The starting design was a helical minibinder directed at a HicB-like antitoxin domain-containing protein.

Target sequence: MRKKYNIVIEPGEDGWYVVTVPALPGCITQGKTVEEAESNAKEAIEAYLESFIRHNKKVPDQDHVSIRKIAVEV

Starting binder sequence: SEEDSNIELFMLELALAIKSMENAVAAKAAAATKKAMQKQLVKLLEVFSGTPAIGEIAKEYKEKIENAKTLEEVIEIGEEIYQKLAEYLAQ

Folding the sequences together gives this model.
Amino acid sequence: MRKKYNIVIEPGEDGWYVVTVPALPGCITQGKTVEEAESNAKEAIEAYLESFIRHNKKVPDQDHVSIRKIAVEV
Amino acid sequence: SEEDSNIELFMLELALAIKSMENAVAAKAAAATKKAMQKQLVKLLEVFSGTPAIGEIAKEYKEKIENAKTLEEVIEIGEEIYQKLAEYLAQ
Repeated sequence: MRKKYNIVIEPGEDGWYVVTVPALPGCITQGKTVEEAESNAKEAIEAYLESFIRHNKKVPDQDHVSIRKIAVEV
Repeated sequence: SEEDSNIELFMLELALAIKSMENAVAAKAAAATKKAMQKQLVKLLEVFSGTPAIGEIAKEYKEKIENAKTLEEVIEIGEEIYQKLAEYLAQ
């Protein structure tokens, strides 16, 4: 069945976008546009998960990861 | 064994991270990527550190990764880790 993963896309130096995947440590890629970075992230996520499946491991689950906003005084 | 399977899985994820770093160098995006990749490799080590051989790697290499000054140095560290684990599995 299809699985969903949150991605974090950040602008880097020289106009590059860097993508990390909170549920998948070590899954990182980049692209020159947000669209390219997102597409590359999809492929990277698929490769990452295939390694788990190939070794008969349960894939990491996004449901254990939450993204929250916390207000602070500065 | 279960330990060997976990080591092989870690090595595959490490190889993907190394390839991503090599792509960033080739694209001249190394500076944009270095800090994020340092964090991601440390996280990868921590997640697998319950596996004894990887736990020893984490003790030896975490600080090296964090102190690397260039993305090329991070790649070299990743390759060294990969080679050590390959040798471990070959015993």

All structures and binding effects described here were predicted by computation, not measured.

The binder met the target with its first two helices. On helix 1, E8, L9, L12, E13 and L16 lay along the target helix bearing A47, Y48, S51, F52 and H55. Binder E2 formed a salt bridge and N6 a hydrogen bond with target K57, while binder S20 bonded to the backbone of target I28 in a strand. Near the turn between the helices, binder A27 and A29 rested against target W16. On helix 2, A32 met target E13, M37 met target I28, Q40 contacted target T20 and G26, and L44 and V47 covered P25 in a target loop.

Each design was made from, and compared with, the best one so far, termed the reference. All changes were in the binder.

## Design 1: Q40H

According to the structural model, Q40H decreased binding to the target. The glutamine had lain against target T20 and G26 and hydrogen-bonded to the G26 backbone. With histidine, the binder could not be placed reliably. A shorter, more rigid side chain may have been unable to reach that backbone.

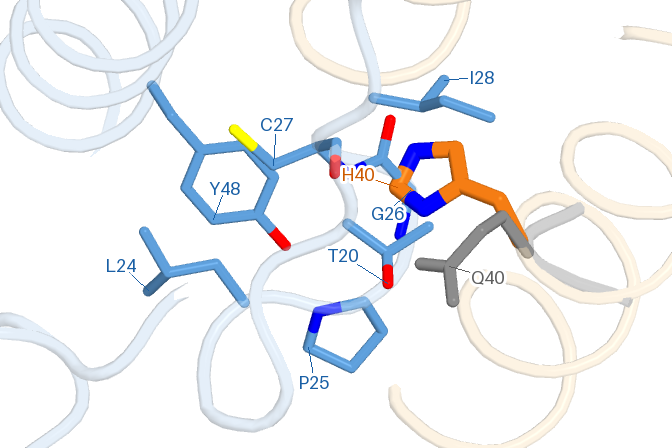
Q40H laid onto the earlier design's pose, with the old side chain in gray, the new one in orange and target residues, including T20, G26 and I28, in blue. In every panel, a dashed line is a polar contact in that particular model; a bond that most other predictions lack is treated as absent in the text.

## Design 2: S20F

S20F left the binder's predicted hold on the target looser than that of the reference. Phenylalanine lacks the hydroxyl with which serine could bond to the target I28 backbone, and no dependable complex emerged. An aromatic ring may have been a poor match for the polar groups of this strand.

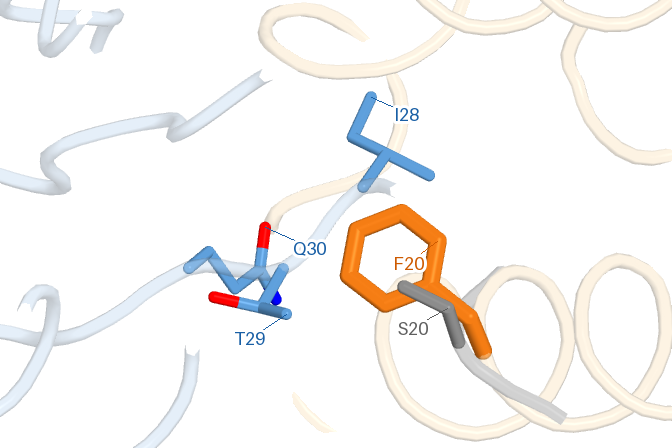
S20F beside target I28, T29 and Q30.

## Design 3: K28M

The binder bearing K28M was predicted to engage the target less tightly than the reference. This lysine, in the loop between the helices, had only grazed target W16, yet its uncharged replacement left the binding mode uncertain. The contacts did not explain the loss.

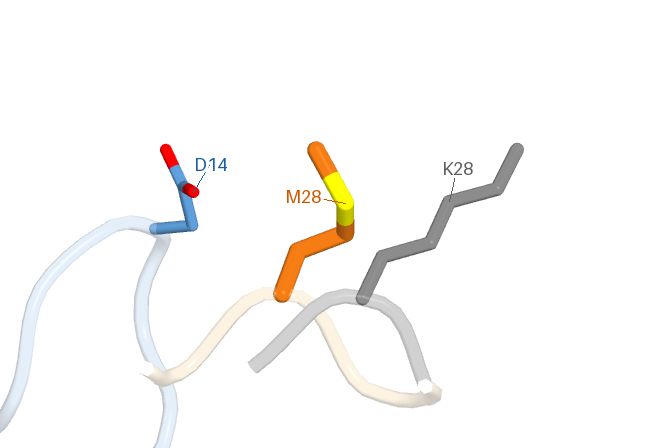
K28M shown with target D14.

## Design 4: K43V

With K43V, predicted binding held about steady, and the change was not kept. Valine, on helix 2, sat against target P25, which lysine had scarcely reached, and binder S20 gained a hydrogen bond to target Q30. A nonpolar side chain suits a proline ring, but the added contacts brought no clear benefit.

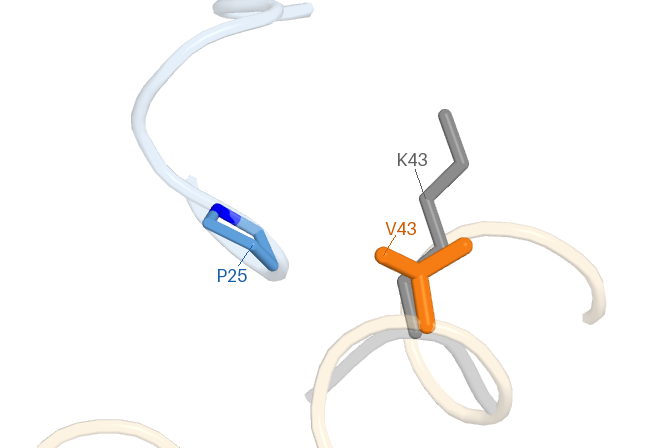
K43V next to target P25.

## Design 5: A32R+M37F

In this binder, A32R+M37F reduced predicted binding. The alanine had touched target E13 and the methionine target I28; with both enlarged, the complex was poorly defined. Arginine can pair with glutamate, but no such benefit was evident, and the two changes could not be separated.

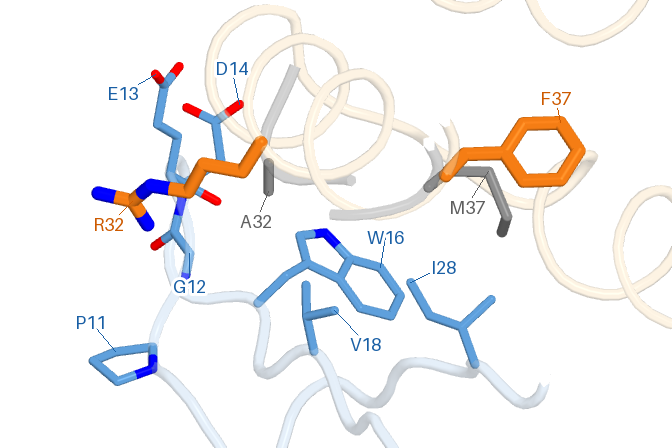
A32R+M37F superimposed on the earlier design's pose, near target E13, W16 and I28.

## Design 6: A32Y+M37F

The model indicated that A32Y+M37F decreased binding. The same residues facing target E13 and I28 were replaced, and again no trustworthy arrangement resulted. Crowding at binder position 32 was plausible, although M37F, shared with the previous design, could also have contributed.

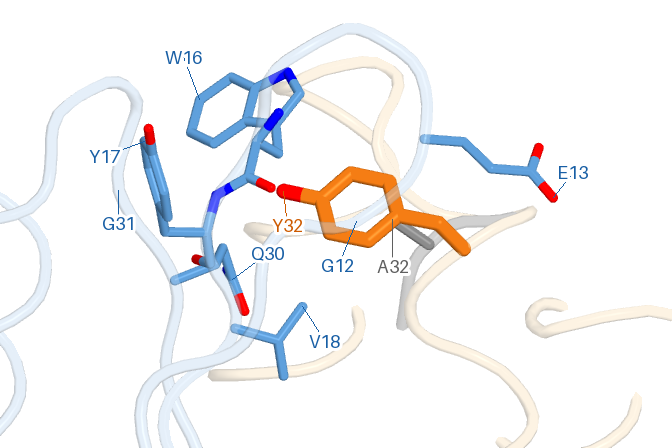
A32Y overlaid on the earlier design's pose, among target G12, E13, W16 and V18.

## Design 7: E13M+S20H+N23L

E13M+S20H+N23L loosened the computed hold on the target. In the reference, binder E13 lay against target Y48 and F52, S20 bonded to the target I28 backbone, and N23 brushed target Q30. The new contacts could not be established. A ring at position 20 recalled S20F, but any of the changes might have been responsible.

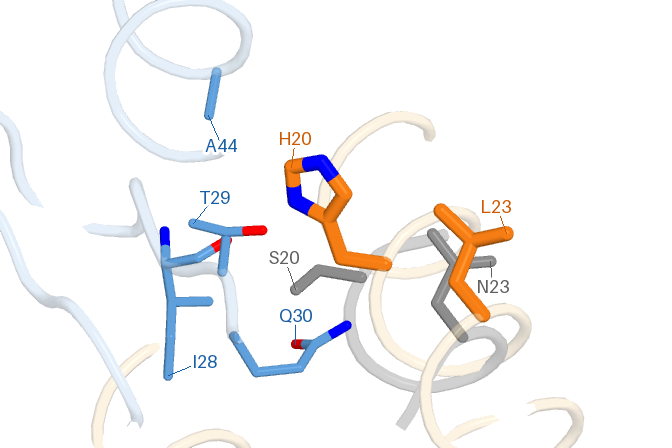
S20H+N23L with target I28, T29, Q30 and A44.

## Design 8: E13G+A31H

The binder carrying E13G+A31H was expected to engage the target less tightly than the reference, and its placement was uncertain. Glycine removed the side chain that met target Y48 and F52, and it also tends to destabilize helices. Binder A31 had only skimmed target E13, and the part played by histidine remained unknown.

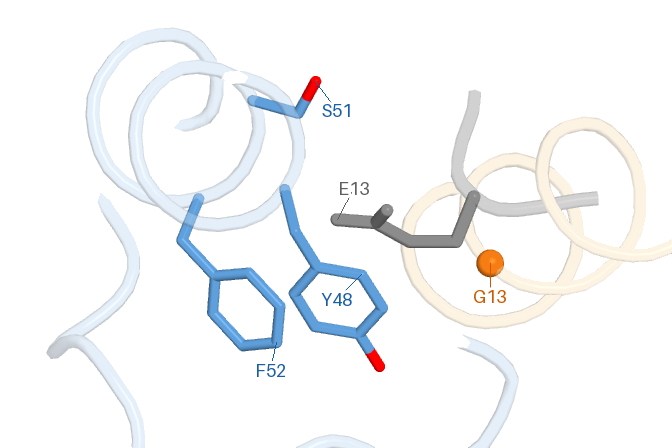
E13G opposite target Y48, S51 and F52.

## Design 9: E8H+E13M+A36V

For E8H+E13M+A36V, modelled binding deteriorated. Binder E8 had contacted target H55, binder E13 had met target Y48 and F52, and A36 had lightly touched target V18 and I28. Methionine would ordinarily suit aromatic neighbours, but without a reliable complex the loss could not be traced to one change.

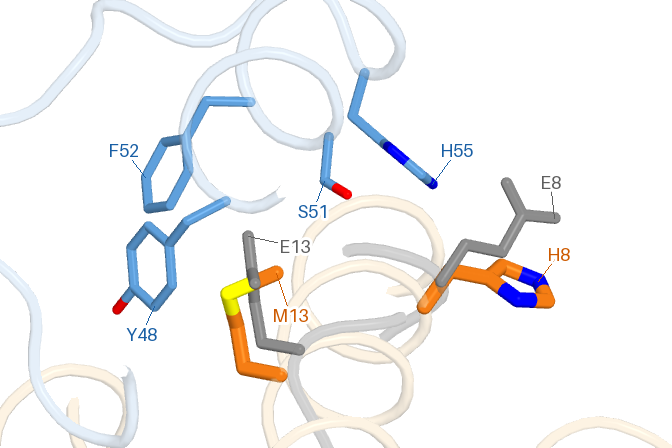
E8H+E13M alongside target Y48, S51, F52 and H55.

## Design 10: L9M+A29M

L9M+A29M reduced computed binding and left the binder's orientation unresolved. The leucine had nestled among target S51, F52 and K57, and the alanine against target W16. Both positions stayed nonpolar, which suggested that shape or size mattered for at least one of them.

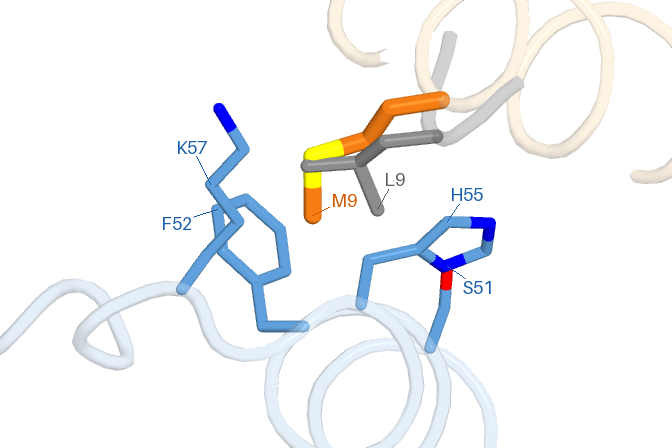
L9M among target S51, F52, H55 and K57.

## Design 11: L44Y

According to the model, L44Y decreased binding. Leucine had made a nonpolar contact with target P25, whereas the tyrosine design had no well-supported bound structure. The longer, rigid side chain probably fitted poorly against this loop.

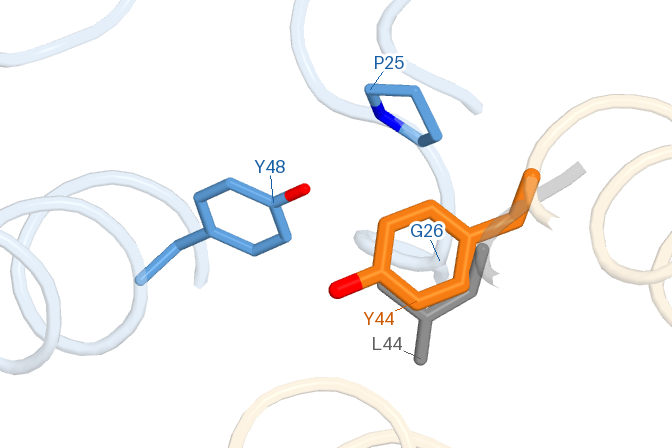
L44Y near target P25, G26 and Y48.

## Design 12: L12S

L12S left the predicted hold on the target far tighter, and this design replaced the starting one as the reference. Leucine had leaned on target S51 and H55. Serine instead formed hydrogen bonds with target S51 and R54, while binder L9 gained contact with target H55. This patch of the target helix is polar, so a small hydroxyl-bearing residue probably matched it better than a bulky hydrocarbon.

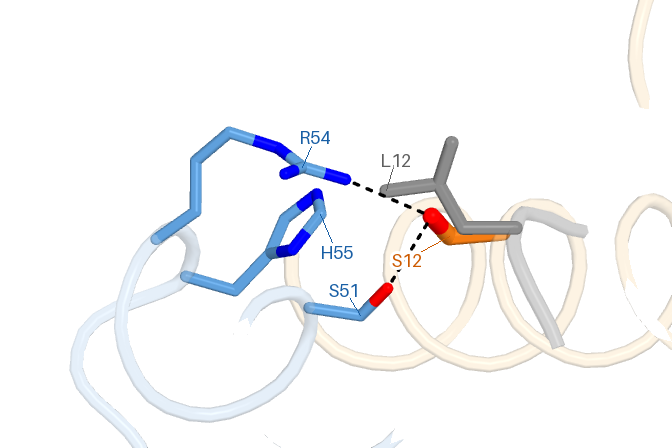
L12S facing target S51, R54 and H55.

## Design 13: E2D+L44Y

The binder bearing E2D+L44Y was predicted to engage the target far less tightly than the new reference. There, binder E2 only just reached target K57, while L44 still covered target P25. The altered binder could not be positioned with confidence. L44Y had been unfavourable alone and was the likelier cause, though the shorter acid may have added to the loss.

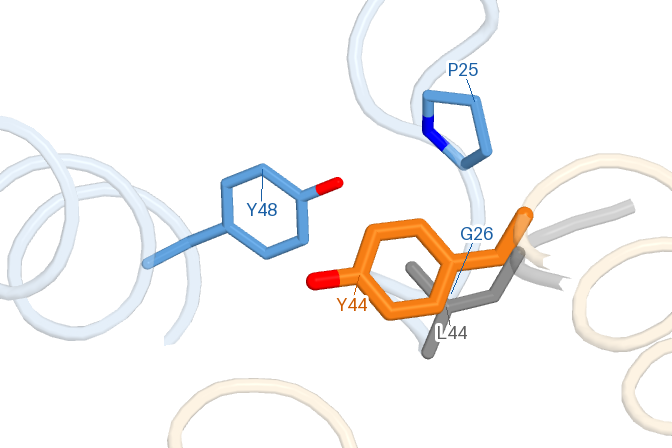
L44Y with target P25, G26 and Y48.

## Design 14: L16F+K28R+A32Y

With L16F+K28R+A32Y, predicted binding deteriorated sharply. Binder L16 had rested on target A47, K28 had grazed target W16, and A32 had fitted against target G12 and E13. Every change added bulk, so crowding was a reasonable inference, but no dependable structure was available to locate it.

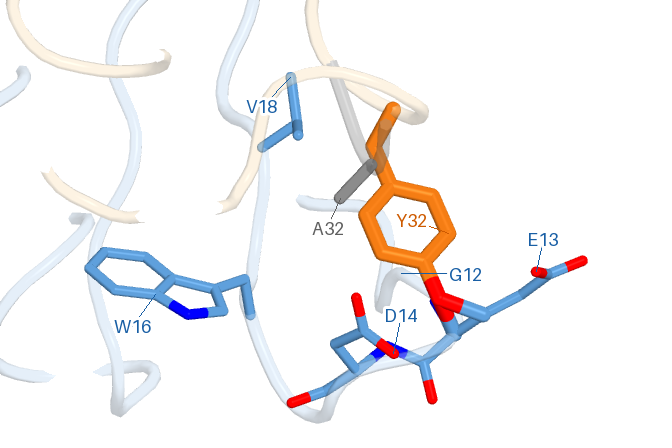
A32Y beside target G12, E13, D14, W16 and V18.

## Design 15: A32I

In this binder, A32I greatly reduced modelled binding. Isoleucine contacted target G12 and V18, where alanine had met G12 and E13. Nearby, binder S20 gained a hydrogen bond to target Q30, A24 came against that same residue, and the A27 backbone bonded to target W16. Farther along helix 2, however, Q40 lost its packing against target T20 and G26, and V47 parted from target P25. The larger, branched residue seemed to shift the helix away from the target loop, at a cost exceeding the local gains.

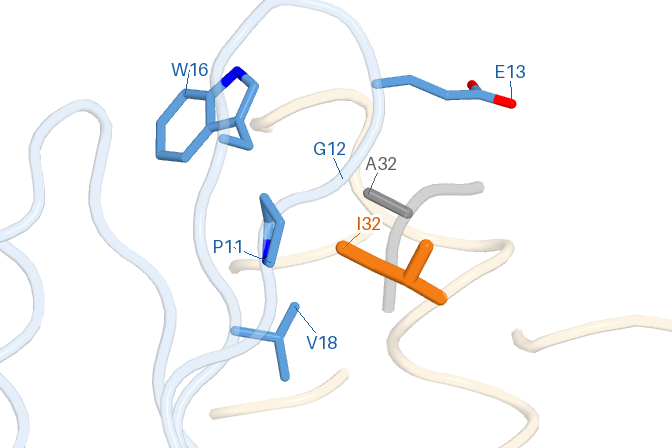
A32I among target P11, G12, E13, W16 and V18.

## Design 16: E13L+V47W

According to the structural model, E13L+V47W increased binding, and both changes joined L12S in the reference. Leucine kept the glutamate's contacts with target Y48 and F52 without placing a charge beside their rings. Tryptophan retained the valine's contact with target P25 and extended to Y48, F52 and P60, although binder Q40 lost packing against target G26 and I28. Fuller nonpolar coverage of this aromatic and proline-rich surface probably explained the gain, but neither change was tested alone.

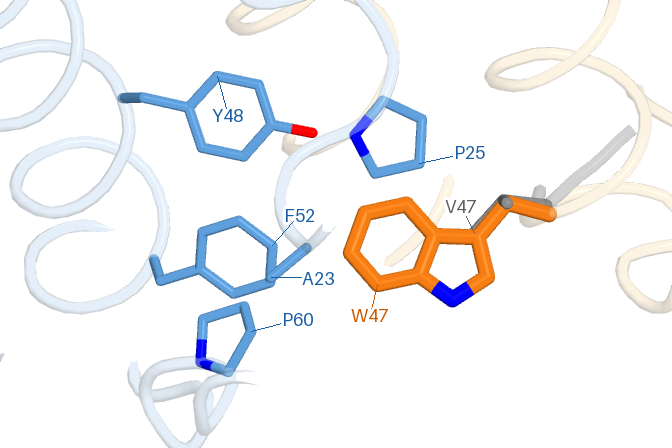
V47W with target A23, P25, Y48, F52 and P60.

## Design 17: A17N+M37V

A17N+M37V left the predicted hold about as it was, and neither change was carried forward. Asparagine formed a hydrogen bond to the backbone of target G26, which alanine had hardly reached, and valine preserved the methionine's contact with target I28. The changes may have been individually neutral or may have offset each other.

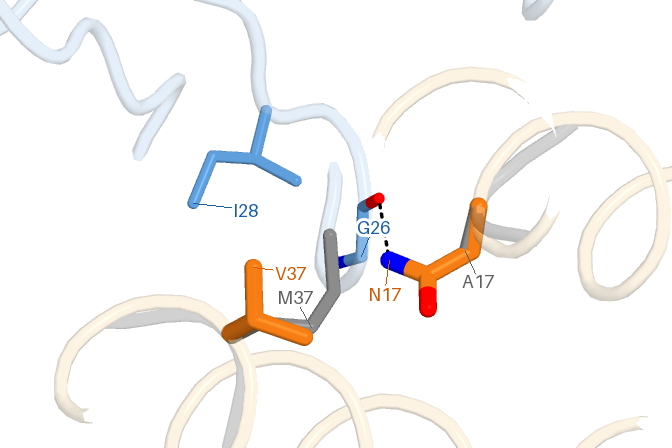
A17N+M37V next to target G26 and I28.

## Design 18: A24T+A32E+L44F

The binder bearing A24T+A32E+L44F was computed to engage the target far less tightly than the reference. Threonine turned a marginal contact with target Q30 into close packing and a hydrogen bond. Glutamate, however, while still touching target G12, brought a negative charge close to target E13. Phenylalanine only skimmed target P25 and G26, where leucine had sat firmly on P25. Repulsion and poorer packing could both have contributed.

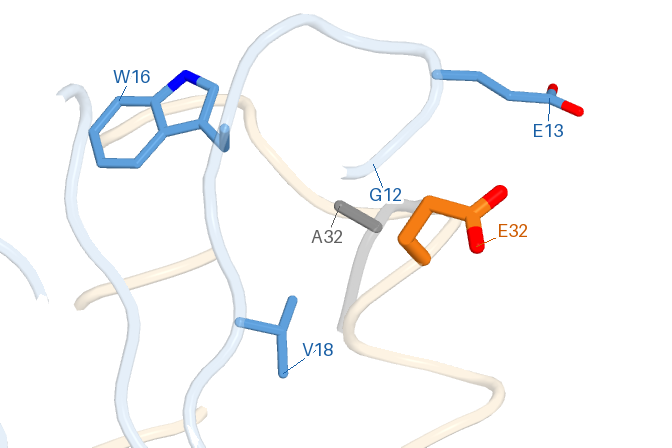
A32E near target G12, E13, W16 and V18.

## Design 19: S20E+A27S+M37Y

With S20E+A27S+M37Y, predicted binding improved, and the design became the reference. Binder E20 hydrogen-bonded to target T29, replacing the serine's contacts with target I28 and Q30. Binder Y37 kept the methionine's contact with target I28 and added a hydrogen bond to Q30, while S27 stayed against target W16. Elsewhere, binder A32 exchanged target G12 for W16, T33 met target Q30, and Q40 regained its packing against target G26. The new side chains appeared to suit the partly polar strand, although the gain could be assigned only to the set.

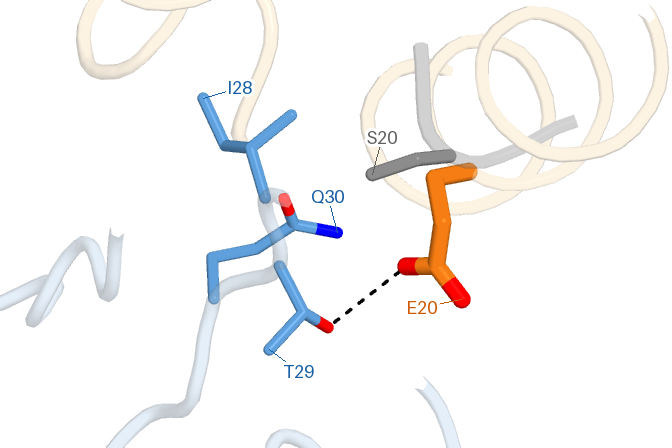
S20E alongside target I28, T29 and Q30.

## The resulting binder

Design 19 was the best overall, with predicted binding far better than that of the starting design and a confidently modelled interface. It carried L12S+E13L+S20E+A27S+M37Y+V47W.

Final binder sequence: SEEDSNIELFMSLLALAIKEMENAVASKAAAATKKAYQKQLVKLLEWFSGTPAIGEIAKEYKEKIENAKTLEEVIEIGEEIYQKLAEYLAQ

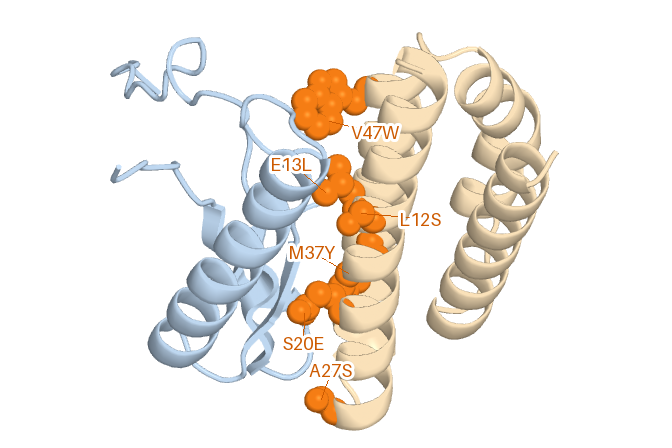
The whole final complex, with the target in pale blue, the binder in pale orange and the side chains that differ from the start as orange spheres.

Along the target helix, the predictions favoured a small hydrogen-bonding residue at binder position 12, facing target S51 and R54; serine there was the only change to improve modelled binding on its own. Leucines at binder positions 9, 13 and 16 supplied the adjacent packing, and polar E2, S5 and N6 engaged target K57. Together with L13, a large aromatic residue at position 47 was favoured, spanning target P25, F52 and P60.

Across the target strands and loop, the predictions favoured binder E20 and Y37, introduced with S27, as hydrogen-bond partners for target T29 and Q30. They also favoured keeping alanine at position 32, glutamine at 40 for the target G26 backbone, and leucine at 44 against target P25.

The changes to avoid, on these predictions, were larger residues at position 32, aromatic rings at 20 or 44, histidine at 40 and methionine at 28. At each of these positions one replacement was unfavourable alone, and any further evidence came from combined changes.